# A nanobody against 2-hydroxychromene-2-carboxylate isomerase

The target was 2-hydroxychromene-2-carboxylate isomerase, an enzyme from Pseudomonadota. Its binding site combined a helical surface with two loops bearing phenylalanines.

Target sequence: MIEPDFITDLGSPNAYLVHKVLPQIESRTGARFRYRPCLLGGIFKETGNQSPFFAFADIKHKLDYEMLEVRRYVAAHDLTAFKFNSHFPMNTLTLMRMAASVELDAPDQLRAFFDAGFVGMWELDRDFTQDEVIRAHFSDAGFDADRLLARTSDTEVKAHLIANTQDAVGRGVFGMPTIFVGEEMFYGKERLAQIEAQILRQLS

Starting nanobody: QVQLQESGGGLVQAGGSLRLSCAASGNISGFGIMGWYRQAPGKEREFVAAIDNSGSTKYADSVKGRFTISRDNAKNTVYLQMNSLKPEDTAVYYCASLITQYWGQGTQVTVSS

Backbone model:
Amino acid sequence: MIEPDFITDLGSPNAYLVHKVLPQIESRTGARFRYRPCLLGGIFKETGNQSPFFAFADIKHKLDYEMLEVRRYVAAHDLTAFKFNSHFPMNTLTLMRMAASVELDAPDQLRAFFDAGFVGMWELDRDFTQDEVIRAHFSDAGFDADRLLARTSDTEVKAHLIANTQDAVGRGVFGMPTIFVGEEMFYGKERLAQIEAQILRQLS
Amino acid sequence: QVQLQESGGGLVQAGGSLRLSCAASGNISGFGIMGWYRQAPGKEREFVAAIDNSGSTKYADSVKGRFTISRDNAKNTVYLQMNSLKPEDTAVYYCASLITQYWGQGTQVTVSS
């Protein structure tokens, strides 16, 4: 079984878009993507990068093209529930510490945690800077949200998210979505055909 | 749908100051990434400044150090403080919502020598 790494943060709209398409690749290839919680803001800090949705403000045609590509992706994959979050960009430190705690405590629930979080962020326009919004949303999704929020202050959880983020930077990650198939790095939502081809190459 | 209304333009002497406001209304819940652009007679519209929800800012080189973009999310308003104005700053100034790609109607700024 091939287990590609999906370097991801709930605050990335392009990571949401990839997340929604990965099950099709898993069905076709038998691969199982391993979700790796990393803090995108930490990656940006370490690499000097920034979100393309802000970086291209001074090159308006590039910004317009970035938005066109989002619309194309949504249309191509029939992602009619997608809504660009009105609170974007959002500090996702609390959310990503919750994800890190799930990776530590209940790794078999990690995929479901990301699915619930991506829905809240990119389909339901949730303001996840508010702990009460986080608590209500994840409780409705079947998580013990009080426990997850409490875990965000634990040194073990903080250190785990830092380690994941530092490991990603050390492997060359500068943004999201990023997928590794073995040691082969792929950046961007537009790389899925190449990712699938690499998975199939490694299976043979 | 977002509606954007600029105000605060006018005639000012070189070296003077103006403060532009951009009030957003309609179906919004906060502002993602907002910007100011300007268009001088006979020229293409050009970038001036941008600000995101976290307060991160970006400026065109030609205005850096003289102009300051800010926001008041409680009022759904973005501001452009323009100091040390030059005749070259004469333009129609437009507010934009960069994610939703909406534009205001513009406000005229004229800097006399």
């Amino acid at each position: 079984m091939i287990e590609p790494d999906f370097i991801t943060d709930l605050g990335s709209p392009n990571a949401y878009l990839v997340h929604k398409v990965l099950p099709q690749i898993e069905s076709r290839t038998g691969a199982r993507f391993r979700y790796r919680p990393c803090l995108l803001g930490g990656i940006f800090k370490e690499t000097g990068n920034q979100s393309p949705f802000f970086a291209f403000a001074d090159i308006k045609h590039k910004l317009d093209y970035e938005m066109l590509e989002v619309r194309r992706y949504v249309a191509a994959h029939d992602l009619t529930a997608f809504k660009f979050n009105s609170h974007f960009p959002m500090n996702t430190l609390t959310l990503m510490r919750m994800a890190a705690s799930v990776e530590l405590d209940a790794p078999d629930q990690l995929r479901a945690f990301f699915d619930a979080g991506f829905v809240g962020m990119w389909e339901l326009d949730r303001d996840f800077t508010q702990d009460e919004v986080i608590r209500a949303h994840f409780s409705d999704a079947g998580f013990d949200a009080d426990r997850l929020l409490a875990r965000t202050s634990d040194t073990e959880v903080k250190a785990h998210l830092i380690a994941n983020t530092q490991d990603a930077v050390g492997r060359g990650v500068f943004g999201m979505p990023t997928i590794f198939v073995g040691e082969e790095m792929f950046y961007g939502k537009e790389r899925l055909a190449q990712i699938e081809a690499q998975i199939l190459r490694q299976l043979s | 749908q977002v509606q954007l209304q600029e105000s605060g333009g006018g005639l000012v002497q070189a070296g003077g100051s103006l403060r532009l406001s951009c009030a957003a209304s309609g179906n919004i819940s906060g502002f993602g990434i907002m910007g100011w652009y300007r268009q001088a007679p006979g020229k293409e519209r050009e970038f001036v400044a941008a600000i995101d929800n976290s307060g991160s800012t970006k400026y065109a080189d030609s205005v850096k150090g003289r102009f300051t973009i800010s926001r008041d999310n409680a009022k759904n308003t973005v501001y452009l403080q323009m100091n040390s104005l030059k005749p070259e700053d004469t333009a129609v100034y437009y507010c934009a919502s960069l994610i939703t790609q909406y534009w205001g109607q513009g406000t005229q700024v004229t800097v006399s020598s």

All structures and binding effects here were computed rather than measured, and may be mistaken. Numbering ran sequentially along each chain, without an antibody scheme. Substitutions were always in the binder, and each mutant was built on and compared with the running best, initially the starting nanobody.

## The binding loops CDR1, CDR2 and CDR3

The first mutant combined p.Asp52Ser, p.Asn53Ala and p.Leu98Arg. Binder Asp52 had packed against target Phe54 and Pro89, Asn53 had hydrogen-bonded to the target backbone at His87 and Phe88, and Leu98 had rested on target Ala57 and Leu63. The running best was predicted to remain by far the better binder. No reliable pose emerged. Burying arginine's charge may have been costly, but no substitution was isolated.

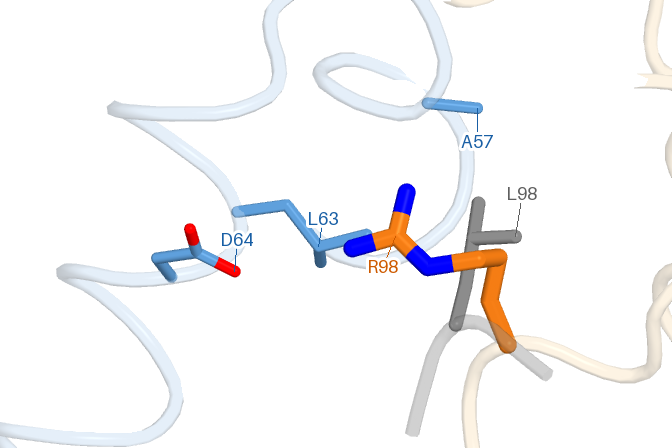
Substitution p.Leu98Arg near target Ala57, Leu63 and Asp64, with the old side chain gray, the new one orange and target residues blue. The close-ups each come from a single predicted structure, whose polar contacts are dashed; the text follows the consensus of the predictions, so the two can differ.

Alone, p.Asn53Asp replaced the CDR2 amide that bonded to the backbone of target His87 and Phe88. Binding would probably have been severely compromised. The complex could not be modelled confidently. Aspartate's side chain is negative and cannot donate hydrogen bonds, so it plausibly clashed with backbone carbonyls.

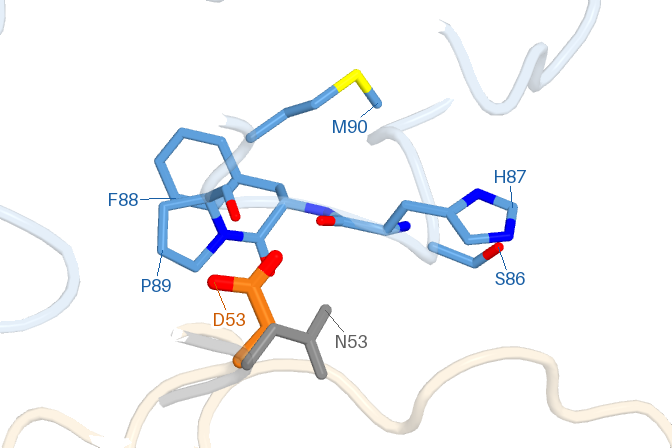
Substitution p.Asn53Asp, laid onto the earlier pose, near target His87, Phe88 and Pro89.

In CDR1, p.Gly32Asn added a side chain where glycine had grazed target Ser86, Phe88 and Pro89. Predicted affinity was higher, and this mutant became the running best. Asn32 hydrogen-bonded to the backbone of target Asn85, probably helping to secure that loop.

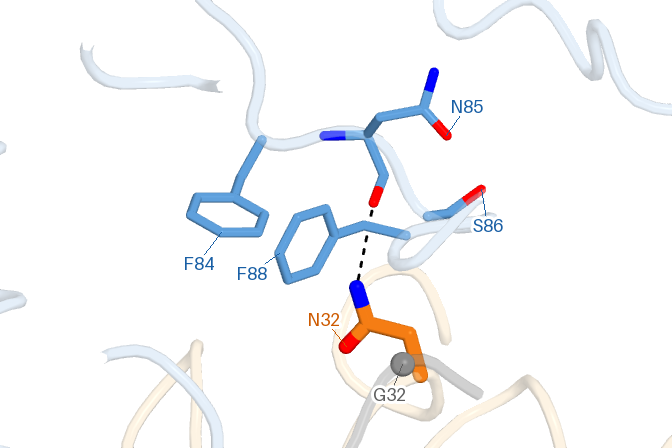
Substitution p.Gly32Asn near target Asn85, Ser86 and Phe88.

In CDR3, p.Ile99Val shortened a residue nestled against target Phe53, Met67 and Phe84. This mutant was expected to bind far worse. Valine retained the latter two contacts but missed Phe53, while binder Ala50 lost target Phe54. The hydrophobic cluster apparently needed isoleucine's extra carbon.

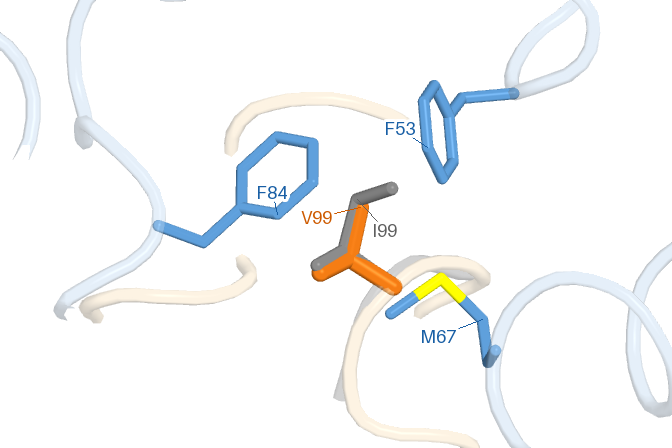
Substitution p.Ile99Val near target Phe53, Met67 and Phe84.

Substitution p.Ile51Pro altered a CDR2 residue that had only brushed target Phe54. The predicted outcome was a steep decline. Proline packed against Phe54, but the pose shifted. Despite new hydrogen bonds elsewhere, binder Asn32 lost its bond to target Asn85, and binder Ala50 and Asp52 lost target Phe54. Proline's constrained backbone may have distorted CDR2.

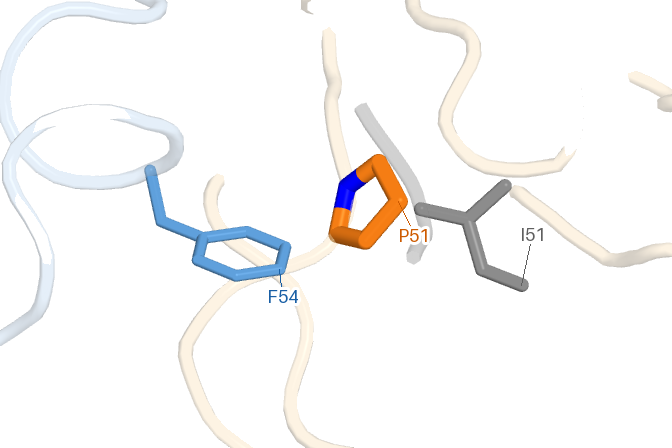
Substitution p.Ile51Pro near target Phe54.

Next came p.Ser29Val, p.Ser56Asn and p.Gln101Gly. The serines had skimmed target Ser86 and Phe54, respectively, while Gln101 had hydrogen-bonded to target Asp64 and Arg71 and packed against Met67. The running best was roughly matched in predicted binding, and was retained. Val29 packed against target Phe84 and Ser86, Asn56 stayed peripheral, and Gly101 merely grazed target Lys60. New packing may have offset the lost bonds.

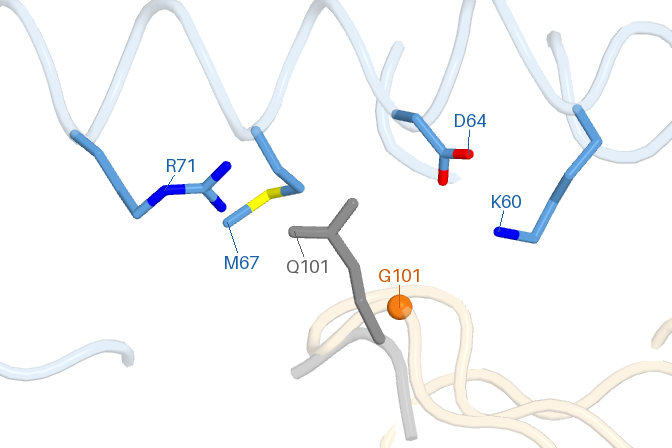
Substitution p.Gln101Gly near target Lys60, Asp64, Met67 and Arg71.

## CDR2 and the target's Phe54 loop

One mutant joined p.Ser56Asn, p.Thr57Ile and p.Lys58Ser. Binder Ser56 and Thr57 had lightly touched target Phe54. Lys58 had packed against it, bonded to the backbone of target Ala55 and formed a salt bridge with target Asp58. Binding would probably have been badly compromised. Asn56 and Ser58 packed against target Phe54, and binder Ser54 bonded to the backbone of target Pro89. Losing both of lysine's polar links was the likeliest cause, though not an isolated one.

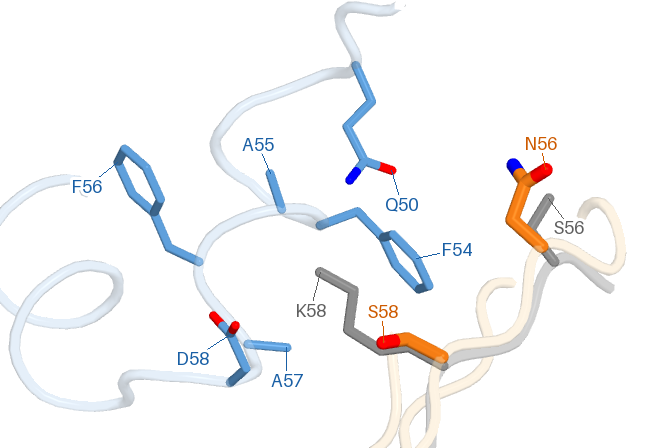
Substitutions p.Lys58Ser and p.Ser56Asn near target Phe54, Ala55 and Asp58.

Another combined p.Ile51Met, p.Asn53Met and p.Lys58Tyr. Binder Ile51 had grazed target Phe54, Asn53 now only brushed target Ser86 through Pro89, and Lys58 held its salt bridge to target Asp58. Predicted affinity was much lower. No dependable pose was found. Tyrosine could not supply the positive charge, although either methionine might also have contributed.

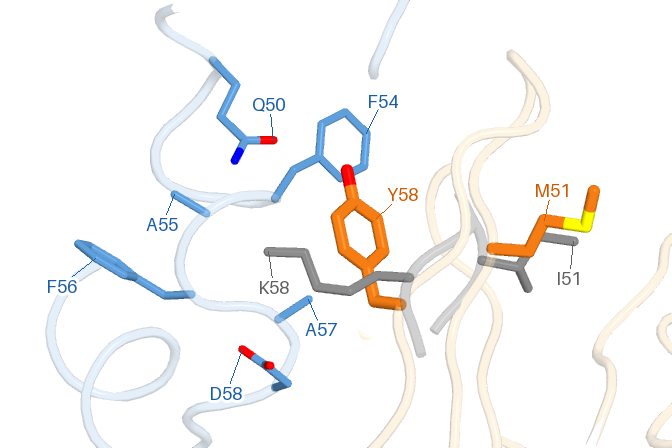
Substitutions p.Lys58Tyr and p.Ile51Met near target Phe54, Ala55 and Asp58.

## CDR1, its neighbors and the target's Ser86 loop

Substitution p.Ile28Pro changed a CDR1 residue with no lasting target contact. This mutant was expected to bind better and became the running best. Pro28 only grazed target Ser86, but binder Ser29 and Asn53 gained bonds to the target backbone at Phe84 and Ser86, respectively. Binder Asn32 gained packing against target Phe88, which binder Ile33 lost. Proline may have stiffened CDR1 in a useful shape.

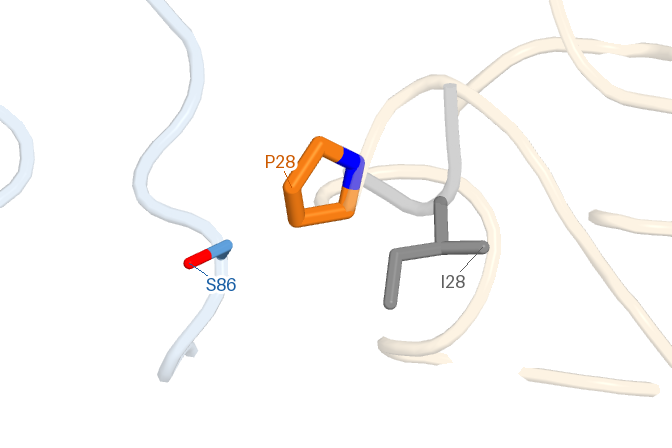
Substitution p.Ile28Pro near target Ser86.

The next mutant carried p.Asn32His, p.Ile51Phe and p.Lys58Glu. Binder Asn32 had bonded to the backbone of target Asn85, Ser86 and Phe88, Ile51 had skimmed target Phe54, and Lys58 had paired with target Asp58. The computed outcome was a sharp decline. No trustworthy pose emerged. Repulsion between glutamate and target Asp58 was one plausible contributor.

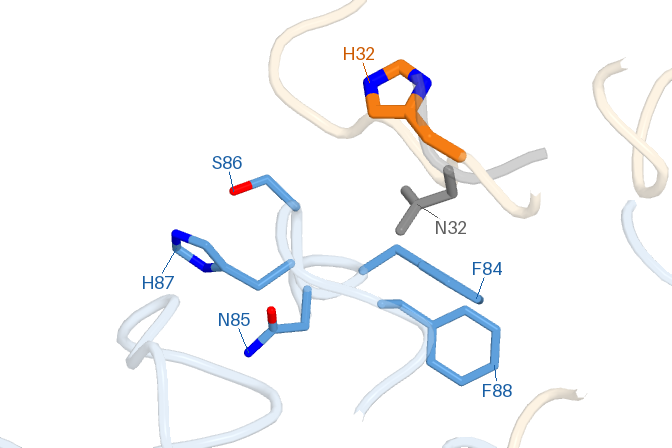
Substitution p.Asn32His near target Asn85, Ser86 and Phe88.

Then came p.Ser29His, p.Ile99Asn and p.Gln101Val. Binder Ser29 had bonded to the backbone of target Phe84, Ile99 had filled the hydrophobic cluster, and Gln101 had bonded to target Asp64 and Arg71. The running best was predicted to stay far ahead. The mutant could not be placed reliably. A polar amide probably suited the cluster poorly, but was not tested alone.

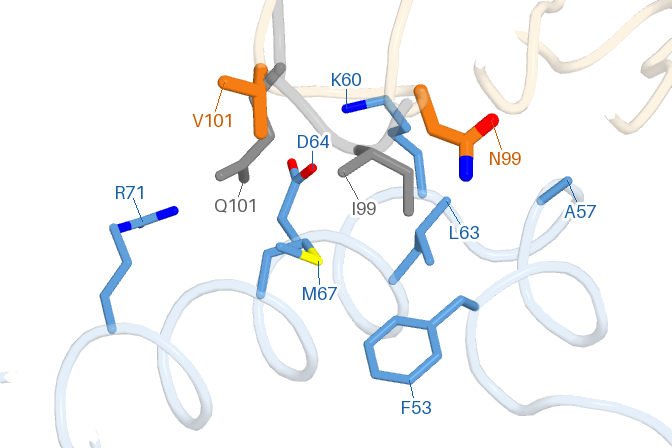
Substitutions p.Ile99Asn and p.Gln101Val, laid onto the earlier pose, near target Phe53, Asp64, Met67 and Arg71.

Substitution p.Asp52Leu replaced the CDR2 aspartate lying against target Phe54 and Pro89. Binding would probably have been compromised. Leucine kept both contacts, and binder Ile33 regained target Phe88. However, binder Asn32 lost packing against target Ser86 and Phe88, and binder Asn53 lost its backbone bond. The bulkier, nonpolar residue may have disturbed its neighbors.

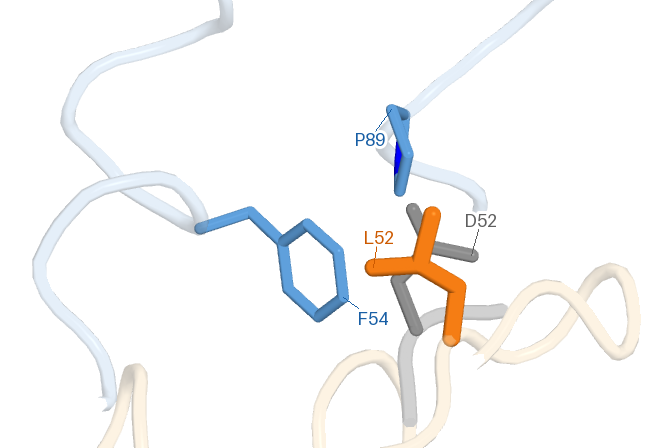
Substitution p.Asp52Leu near target Phe54 and Pro89.

Substitution p.Ser54Ala removed the hydroxyl from a CDR2 residue that just reached target Pro89. Predicted affinity was about the same, and the running best stood. Alanine touched Pro89 equally lightly, while binder Asn53 lost its bond to target Ser86. Neither the hydroxyl nor that bond seemed essential.

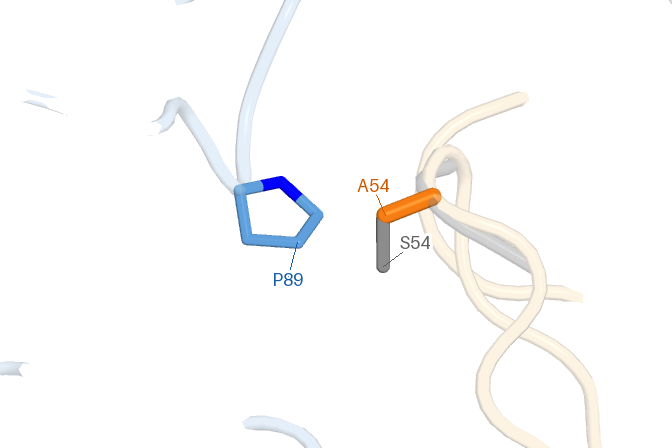
Substitution p.Ser54Ala near target Pro89.

Another mutant combined p.Ser29Gly, p.Asn32Glu and p.Thr57Leu. Binder Ser29 and Asn32 had bonded to the backbone of the target's Ser86 loop, and Thr57 had grazed target Phe54. It was expected to bind worse. Glu32 still packed against target Ser86 and Phe88, while Gly29 and Leu57 made only glancing contact. The lost hydrogen bonds probably outweighed packing gained elsewhere.

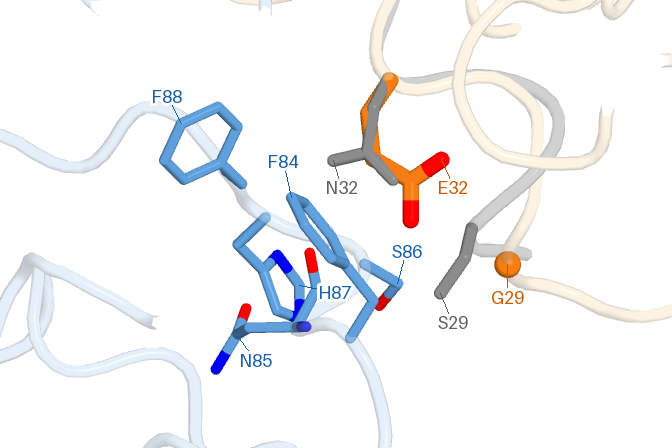
Substitutions p.Asn32Glu and p.Ser29Gly near target Phe84, Asn85, Ser86 and Phe88.

## CDR3, CDR2 and the surrounding contacts

Substitutions p.Ser29Asn, p.Asn32Met and p.Ile99Val came together. Binder Ser29 and Asn32 had held the target's loop backbone, and Ile99 had contacted target Phe53, Met67 and Phe84. The predicted outcome was a large decline. No convincing pose was obtained. Val99 had already fared poorly alone, and methionine lacked asparagine's hydrogen-bonding amide.

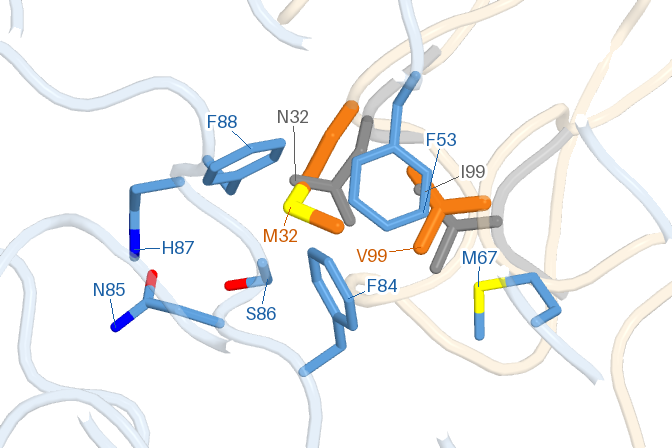
Substitutions p.Asn32Met and p.Ile99Val near target Phe53, Met67, Phe84 and Asn85.

Substitution p.Leu98Asn changed the CDR3 residue resting on target Ala57, Lys60 and Leu63. The running best was computed to remain much the stronger binder. Asparagine retained only Leu63, and binder Asn53 lost its backbone bond. This patch apparently preferred a nonpolar partner.

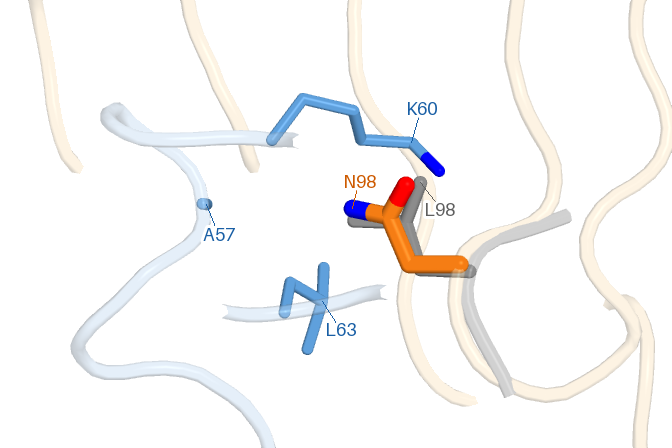
Substitution p.Leu98Asn near target Ala57, Lys60 and Leu63.

Substitution p.Asp52Phe put a ring where aspartate had met target Phe54 and Pro89. Binding would probably have been heavily compromised. The ring kept those contacts and added target Phe53, and binder Lys58 gained a backbone bond. Yet binder Ile33, Leu98 and Gln101 lost packing against target Phe54, Lys60 and Met67, respectively. As with leucine, extra bulk seemed to unsettle other contacts.

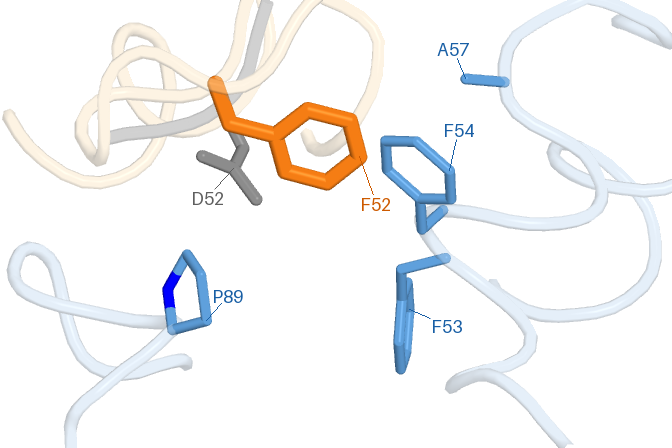
Substitution p.Asp52Phe near target Phe53, Phe54 and Pro89.

The next mutant combined p.Ser29Val, p.Asn53Arg and p.Ser54Leu. Binder Ser29 and Asn53 had bonded to the target backbone at Phe84 and Ser86, respectively, and Ser54 had brushed target Pro89. Predicted affinity was higher, making this the running best. Val29 packed against target Phe84 and Ser86, Arg53 against target His87, Phe88 and Pro89, and Leu54 against target Pro89 and Met90. Broader packing probably outweighed the lost bonds and binder Leu98's lost contact with target Ala57, though no substitution could be credited individually.

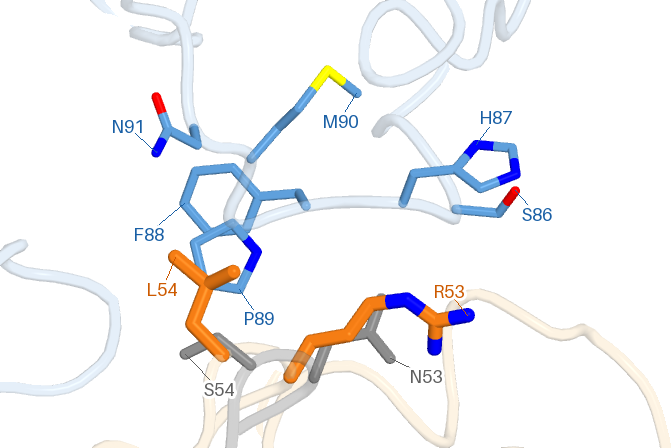
Substitutions p.Asn53Arg and p.Ser54Leu near target His87, Phe88, Pro89 and Met90.

## The whole interface

That mutant was the overall best, carrying p.Ile28Pro, p.Ser29Val, p.Gly32Asn, p.Asn53Arg and p.Ser54Leu. Its interface was modelled confidently, and it was predicted to bind far better than the starting nanobody.

Final sequence: QVQLQESGGGLVQAGGSLRLSCAASGNPVGFNIMGWYRQAPGKEREFVAAIDRLGSTKYADSVKGRFTISRDNAKNTVYLQMNSLKPEDTAVYYCASLITQYWGQGTQVTVSS

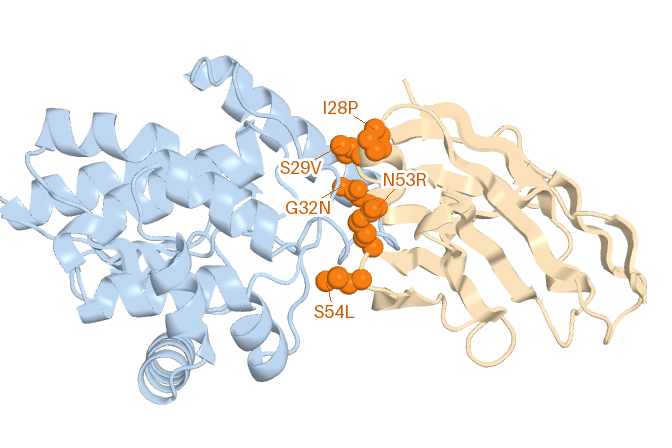
The final complex, with the target pale blue, the binder pale orange and side chains differing from the start as orange spheres.

The predictions favored a hydrophobic CDR3, with Ile99 against target Phe53, Met67 and Phe84, and Leu98 against target Lys60 and Leu63. In CDR1, they favored Asn32 for backbone hydrogen bonds and Pro28, probably for loop shape. Binder Val29, Arg53 and Leu54 were favored as a group, covering the target loop from Phe84 to Met90.

In CDR2, the predictions favored compact Asp52 and positive Lys58 opposite target Asp58, although lysine was only ever replaced alongside other substitutions. Binder Gln101 bonded to target Asp64 and Arg71 but seemed replaceable in one combination. Binder Ile33 and framework Tyr37, Phe47 and Trp103 also carried contacts, but were never varied.

At the binder's positions, the predictions argued against proline at 51, bulky hydrophobic residues at 52, aspartate at 53, a polar amide at 98 and even slight shortening at 99.